Biochemist: The target is acyl carrier protein from Actinomycetes.

Target sequence: MTSSAVPSPADVRSRTRDALRQRLGPLDTVPDETPLPDALGPRYDSLTALECIGLVEAEFGIEVDFIEHDVRHAFRSIAAITGFVHDLLEDQASLRAHR

Starting minibinder: SRRQEEIEAHLKFLEDVIDGLRKVKAGELTHSPEELEEVRQIFIKALKSLAKKYEKVDPEISKQTKELVEKIEADAGKFYEDLKSFHEWLLKQR

Co-folded model of the target and the binder:
């Protein structure tokens, strides 16, 4: 439902970068579409990726379903994370509006 | 292909975490105890969701996944070993 203040994609992107920066360090030179393993190399290991999912969950108050979603694909880049999060927030807002 | 696809997805997920934990134990990766506990909690949550999805796909795998969750919750110190044992078991279910 659009009556709730779902953050804009730009706001989601900014907050995603801030959340990821907490664990990954500065991301200013990392383009949105660049795969994080390519941009960060060994710093973006499998455990770090899980930690990043947790930080994103905490920042936005969402729960990522590892079965329903291909999280390796969804968390491949900042752009992918932003789109994934924005879609989830829209879905949650729609469900709340109908309760 | 539904059951096979689900098993392959679970294997890949387990393998990623197991490999990361192996590297930490070998000194090839550095993670704080707090970071590793967060990984464990995230993984427990994911396994609980997997167990629910397996209830219709393969009830025995669902049962074994729930038992893994109980083991991991009971003894964080055996997280790596419990995952390795479960992974070996799951490979045989393919």
């Amino acid at each position: 439902m659009t009556s709730s203040a779902v953050p804009s994609p730009a706001d989601v992107r900014s907050r995603t970068r801030d959340a990821l920066r907490q664990r990954l360090g500065p991301l200013d030179t990392v383009p949105d579409e660049t795969p994080l393993p390519d941009a960060l190399g060994p710093r973006y290991d499998s455990l770090t990726a899980l930690e990043c999912i947790g930080l994103v969950e905490a920042e936005f108050g969402i729960e990522v379903d590892f079965i329903e979603h291909d999280v390796r694909h969804a968390f491949r880049s900042i752009a992918a994370i932003t789109g994934f999060v924005h879609d989830l927030l829209e879905d949650q807002a729609s469900l709340r509006a109908h309760r | 292909s539904r059951r096979q696809e689900e098993i392959e997805a679970h294997l890949k997920f387990l393998e990623d975490v197991i490999d990361g934990l192996r590297k930490v134990k070998a000194g090839e990766l550095t993670h704080s105890p707090e970071e590793l506990e967060e990984v464990r909690q995230i993984f427990i949550k994911a396994l609980k969701s997997l167990a629910k999805k397996y209830e219709k796909v393969d009830p025995e795998i669902s049962k074994q996944t729930k038992e893994l969750v109980e083991k991991i919750e009971a003894d964080a110190g055996k997280f790596y070993e419990d995952l390795k044992s479960f992974h070996e078991w799951l490979l045989k279910q393919r």

Structural biologist: Every structure and binding outcome here comes from computation, and none from measurement.

Biochemist: What do K12Q and L50Y do in the binder?

Structural biologist: This variant scores level with the start, which remains the working design. On the binder's first helix, K12 only grazes target R72, and glutamine makes no lasting contact. On the second helix, tyrosine rests against target I67 as leucine does. Binder K53 gains a salt bridge to target E68, with no net benefit.

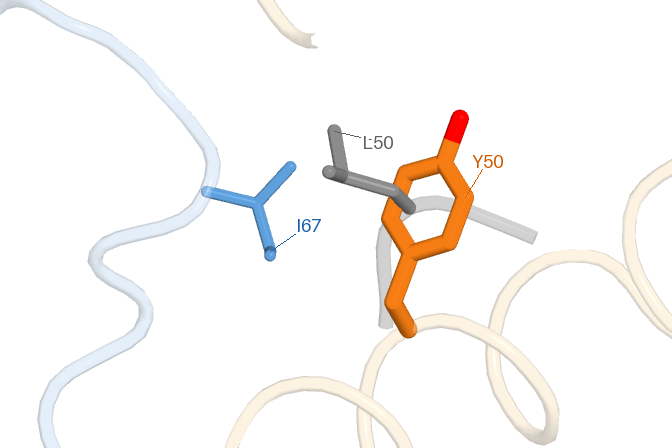
Binder edit L50Y beside target I67, with the old side chain gray, the new one orange and the target blue. Only one of the repeated predictions is pictured each time, with dashes for its possible hydrogen bonds; the discussion ignores those that don't recur across predictions.

Biochemist: What about E35S with L50I?

Structural biologist: The modelled interface improves, and both edits enter the working design. On the second helix, E35 forms a salt bridge with target R23 but also lies against target E51. Serine instead hydrogen-bonds to E51, which may relieve repulsion between the acids. Isoleucine keeps the contact with target I67, and binder F43 now meets target L50. Either edit could be responsible.

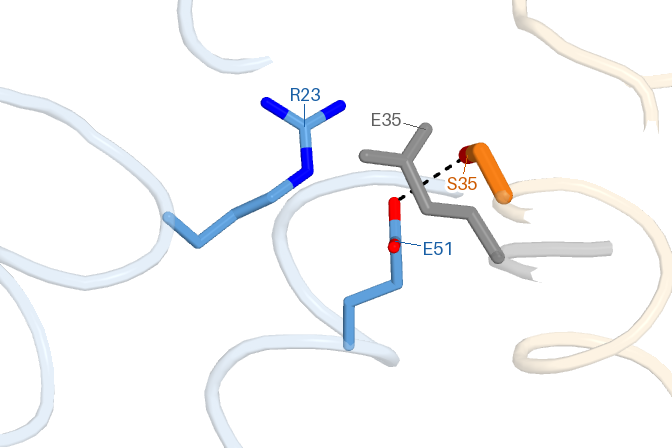
Binder edit E35S with target R23 and E51.

Biochemist: And E6M, on the first helix?

Structural biologist: It is predicted to bind more tightly and is carried forward. Both side chains lie against target I67, but greasy methionine probably suits that hydrophobic partner better than a charged glutamate does.

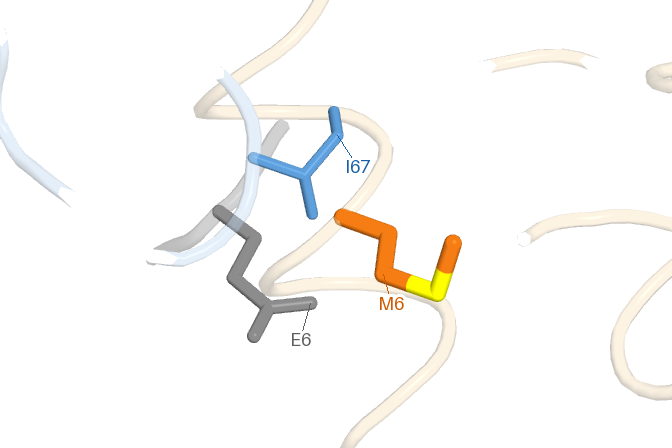
Binder edit E6M beside target I67.

Biochemist: How does L21F fare?

Structural biologist: It is predicted to be tolerated, without a gain, so L21 stays. Leucine and phenylalanine both reach target L47 from the first helix, and the ring appears to add nothing.

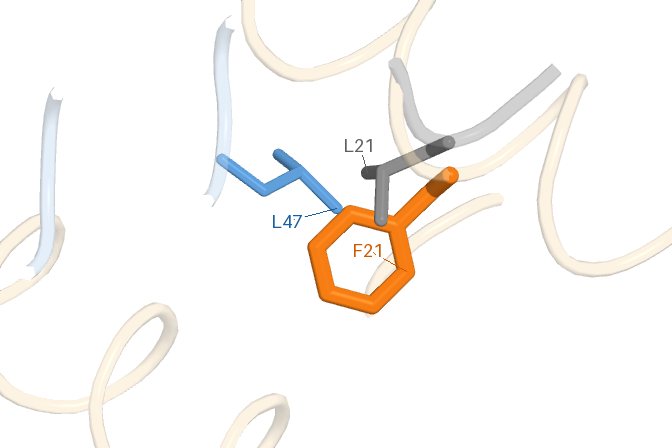
Binder edit L21F beside target L47.

Biochemist: What happens with L29V and S35Q?

Structural biologist: The variant scores about the same as the working design, and neither edit is kept. In the binder's loop, the shorter valine nearly loses leucine's contact with target D45. Glutamine leans on target E51 in place of serine's hydrogen bond, suggesting that position 35 accepts more than one neutral polar residue.

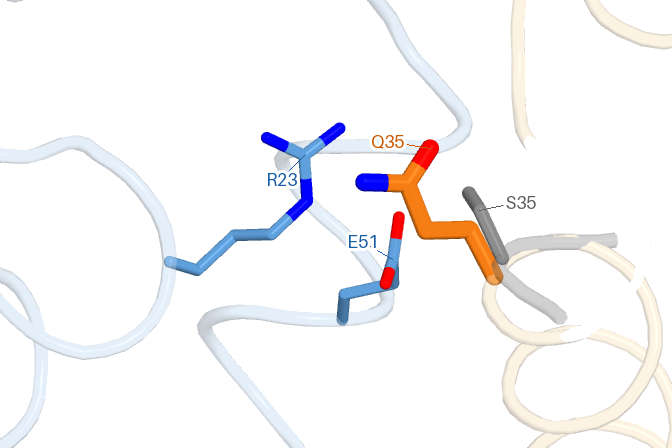
Binder edit S35Q with target R23 and E51.

Biochemist: What does K45M do on the second helix?

Structural biologist: It is computed to be neutral, and lysine stays. The salt bridge to target E57 disappears and methionine finds no stable partner, so that bridge seems to contribute little.

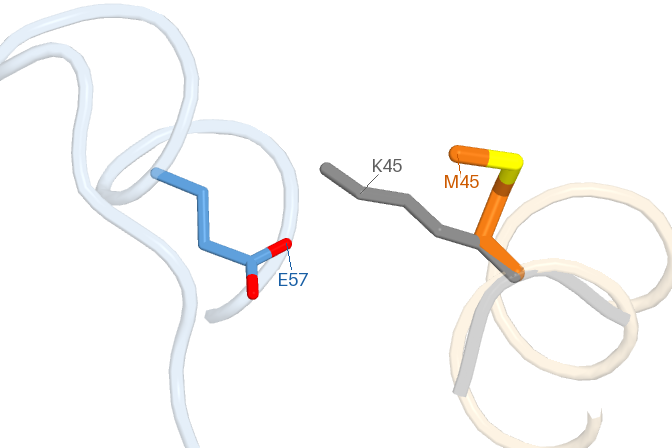
Binder edit K45M with target E57.

Biochemist: How about L21M together with L29Y?

Structural biologist: The pair is predicted to be tolerated, leaving the working design unchanged. Methionine only brushes target L47, where leucine sits more closely, while tyrosine takes over the loop's contact with target D45. Neither position looks very selective.

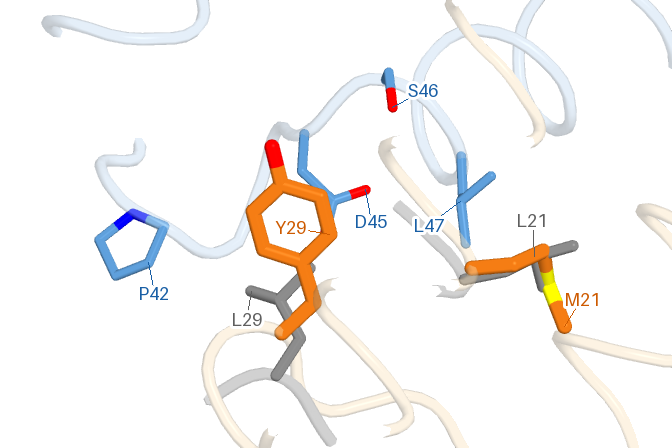
Binder edits L29Y and L21M with target P42, D45, S46 and L47.

Biochemist: And H31Q with S49Y?

Structural biologist: The modelled interface deteriorates sharply, so both are dropped. In the loop, binder H31 hydrogen-bonds to target D45 and nestles against D45, L47 and T48. Glutamine hydrogen-bonds to target R23, D45 and T48 but loses that packing. On the second helix, tyrosine trades serine's hydrogen bond to target E63 for contact with E63 and D65, and binder E38 settles against target E51. Losing the histidine ring or the serine bond could explain the result, but this variant cannot separate them.

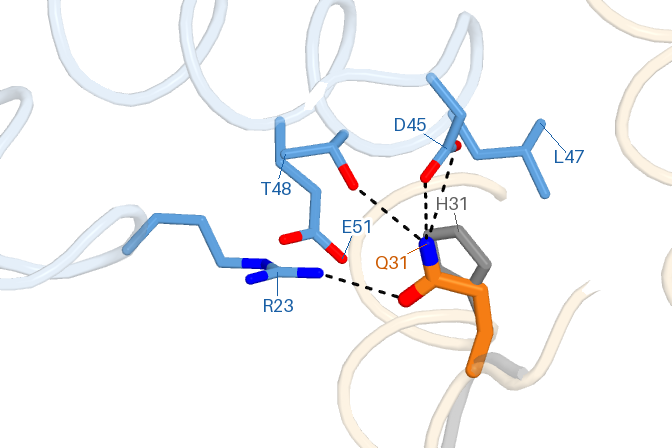
Binder edit H31Q among target R23, D45, L47, T48 and E51.

Biochemist: What does reversing a charge with K45E do?

Structural biologist: It scores on a par with the working design and is not adopted. The bridge to target E57 goes again, with no steady contact replacing it, and binder I42 loses touch with target E51. Together with K45M, this suggests that charge matters little here.

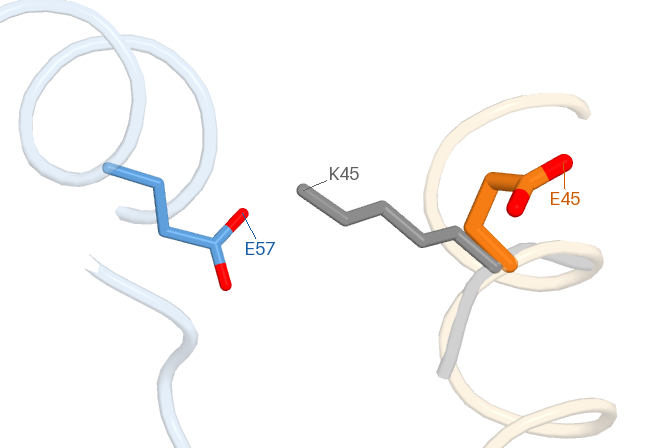
Binder edit K45E with target E57.

Biochemist: What about G20I, on the first helix?

Structural biologist: It is predicted to be severely damaging, and glycine stays. G20 just skims target S46 and L47, whereas isoleucine presses against both and target L50. Binder V39 also reaches target L50, but binder F13 loses that contact, D16 loses its backbone hydrogen bond with target S46, and L21 leaves target L47. The added bulk probably wedges apart surfaces that glycine lets approach closely.

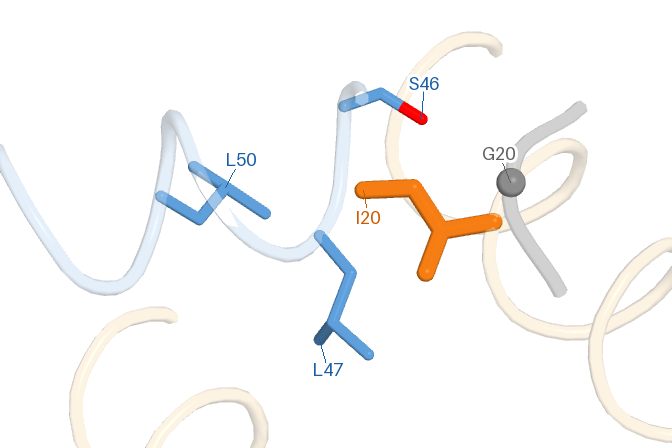
Binder edit G20I with target S46, L47 and L50.

Biochemist: And L21I, next door?

Structural biologist: The modelled interface is about as good as before, so L21 remains. Isoleucine contacts target L47 as leucine does, consistent with a position that accepts various hydrophobic shapes.

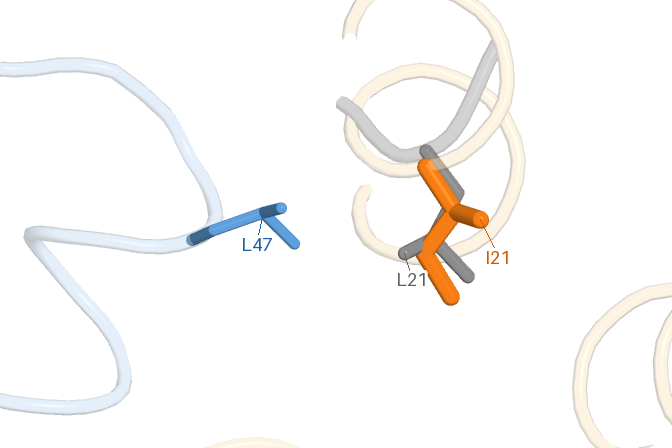
Binder edit L21I beside target L47.

Biochemist: How do F13L and E38T fare together?

Structural biologist: They are computed to be favorable, and both join the working design. On the first helix, leucine keeps phenylalanine's contact with target F66 but gives up target L50. On the second, threonine has only marginal contact with target E51, like glutamate before it. Binder L21 also slips off target L47. These contacts don't explain the gain. Removing an acid near target E51 might help, but neither edit is tested alone.

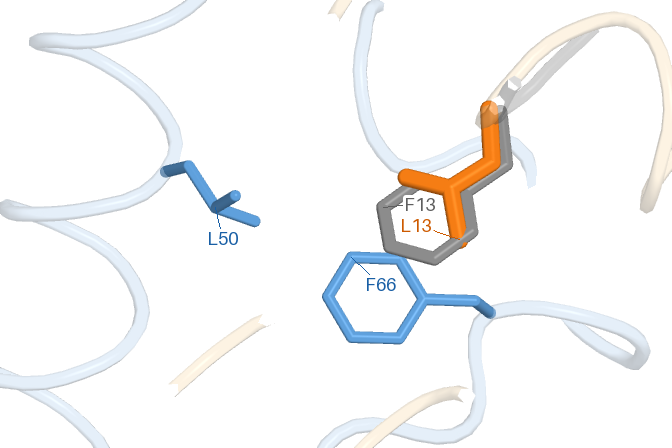
Binder edit F13L with target L50 and F66.

Biochemist: What does Y54F do?

Structural biologist: It scores above the working design and is kept. This second-helix tyrosine has no persistent target contact, phenylalanine only grazes target I67, and binder F43 loses target L50. Removing the hydroxyl may suit nonpolar surroundings, though the contacts offer no clear reason.

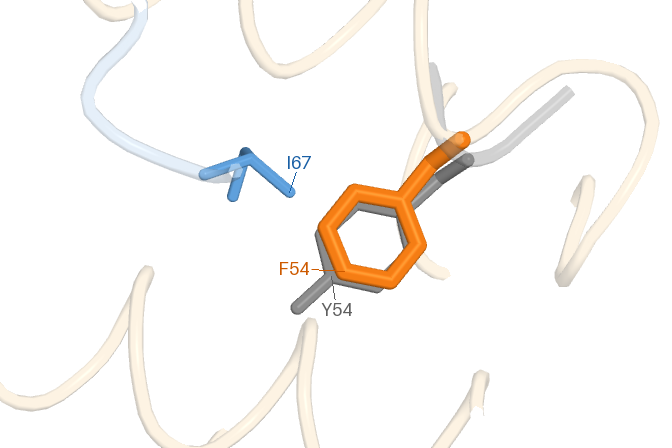
Binder edit Y54F with target I67.

Biochemist: And V39Y, on the same helix?

Structural biologist: That variant is predicted to bind far more weakly, so valine stays. V39 fits against target L47 and E51. Tyrosine keeps those, adds target T48 and hydrogen-bonds to target R23. However, binder H31 loses its packing against L47 and T48, and binder S35 its hydrogen bond to E51. The large ring seems to gain its contacts by displacing its neighbors.

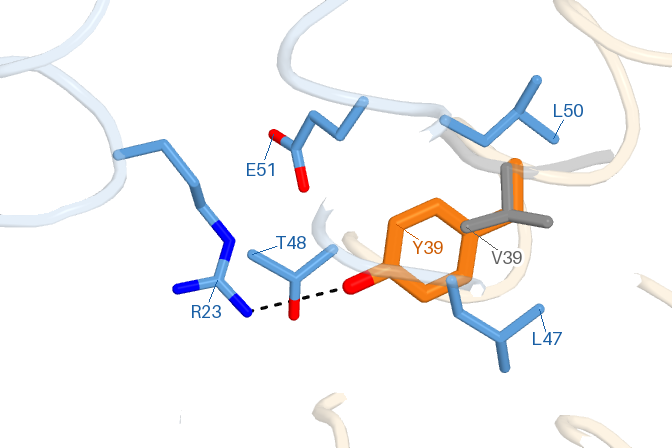
Binder edit V39Y among target R23, L47, T48, L50 and E51.

Biochemist: What comes of R2L with L13K?

Structural biologist: The pair is computed to be unfavorable and is set aside. Leucine at the start of the first helix loses arginine's salt bridge to target E68. Lysine at 13 keeps target F66 and adds V71, while binder F43 regains target L50. The cost could come from the missing bridge, from placing a charge against hydrophobic residues, or both.

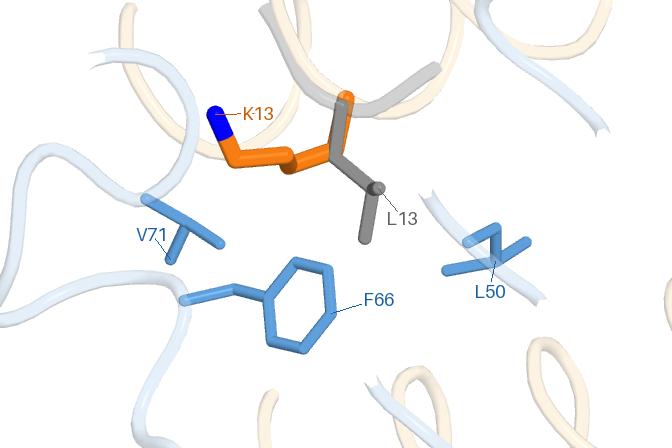
Binder edit L13K with target L50, F66 and V71.

Biochemist: How about I42L?

Structural biologist: It is predicted to be tolerated but no better, so I42 stays. Both isomers cover target L50, E51 and G54 from the second helix, suggesting that the exact branching is unimportant.

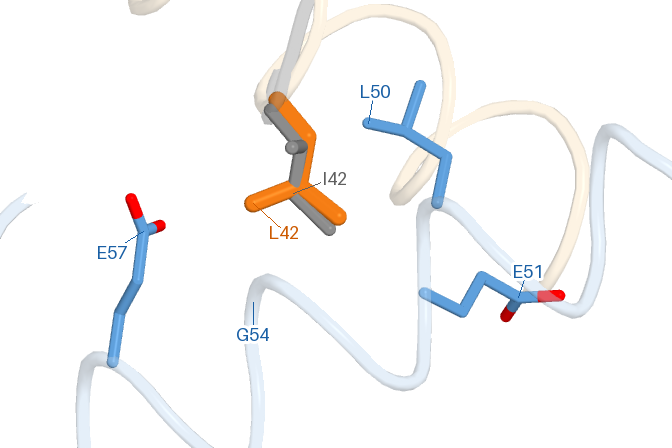
Binder edit I42L with target L50, E51, G54 and E57.

Biochemist: Which design comes out best overall?

Structural biologist: The one carrying E6M, F13L, E35S, E38T, L50I and Y54F. It scores far above the start, and its interface is modelled with confidence.

Final sequence: SRRQEMIEAHLKLLEDVIDGLRKVKAGELTHSPESLETVRQIFIKALKSIAKKFEKVDPEISKQTKELVEKIEADAGKFYEDLKSFHEWLLKQR

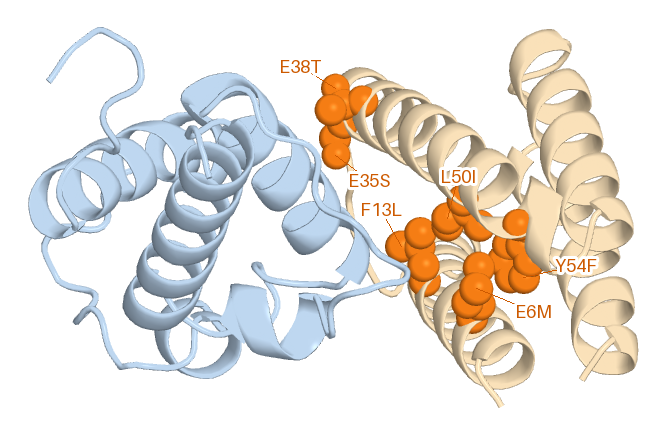
The whole final complex, with the target pale blue, the binder pale orange and side chains that differ from the start as orange spheres.

Biochemist: What does this target want from a binder?

Structural biologist: The predictions favor nonpolar side chains around the target's F66 and I67 loop: binder L13 and A46 against F66, and M6, A9 and I50 against I67. Along the target helix bearing L47, L50 and E51, they favor compact V39, an aliphatic residue at binder position 42 and probably neutral polar residues at 35 and 38.

The best model also retains polar links from binder H31 to target D45, D16 to S46 and R72, S49 to E63, R2 to E68, K12 to D70 and K53 to D65, though none is tested alone. Binder positions 21, 29 and 45 appear permissive.

The predictions argue against bulk at binder positions 20 and 39 and, less certainly, against a charge at 13 or replacing R2, H31 or S49. They favor side chains that fit the available space and leave their neighbors' key contacts intact.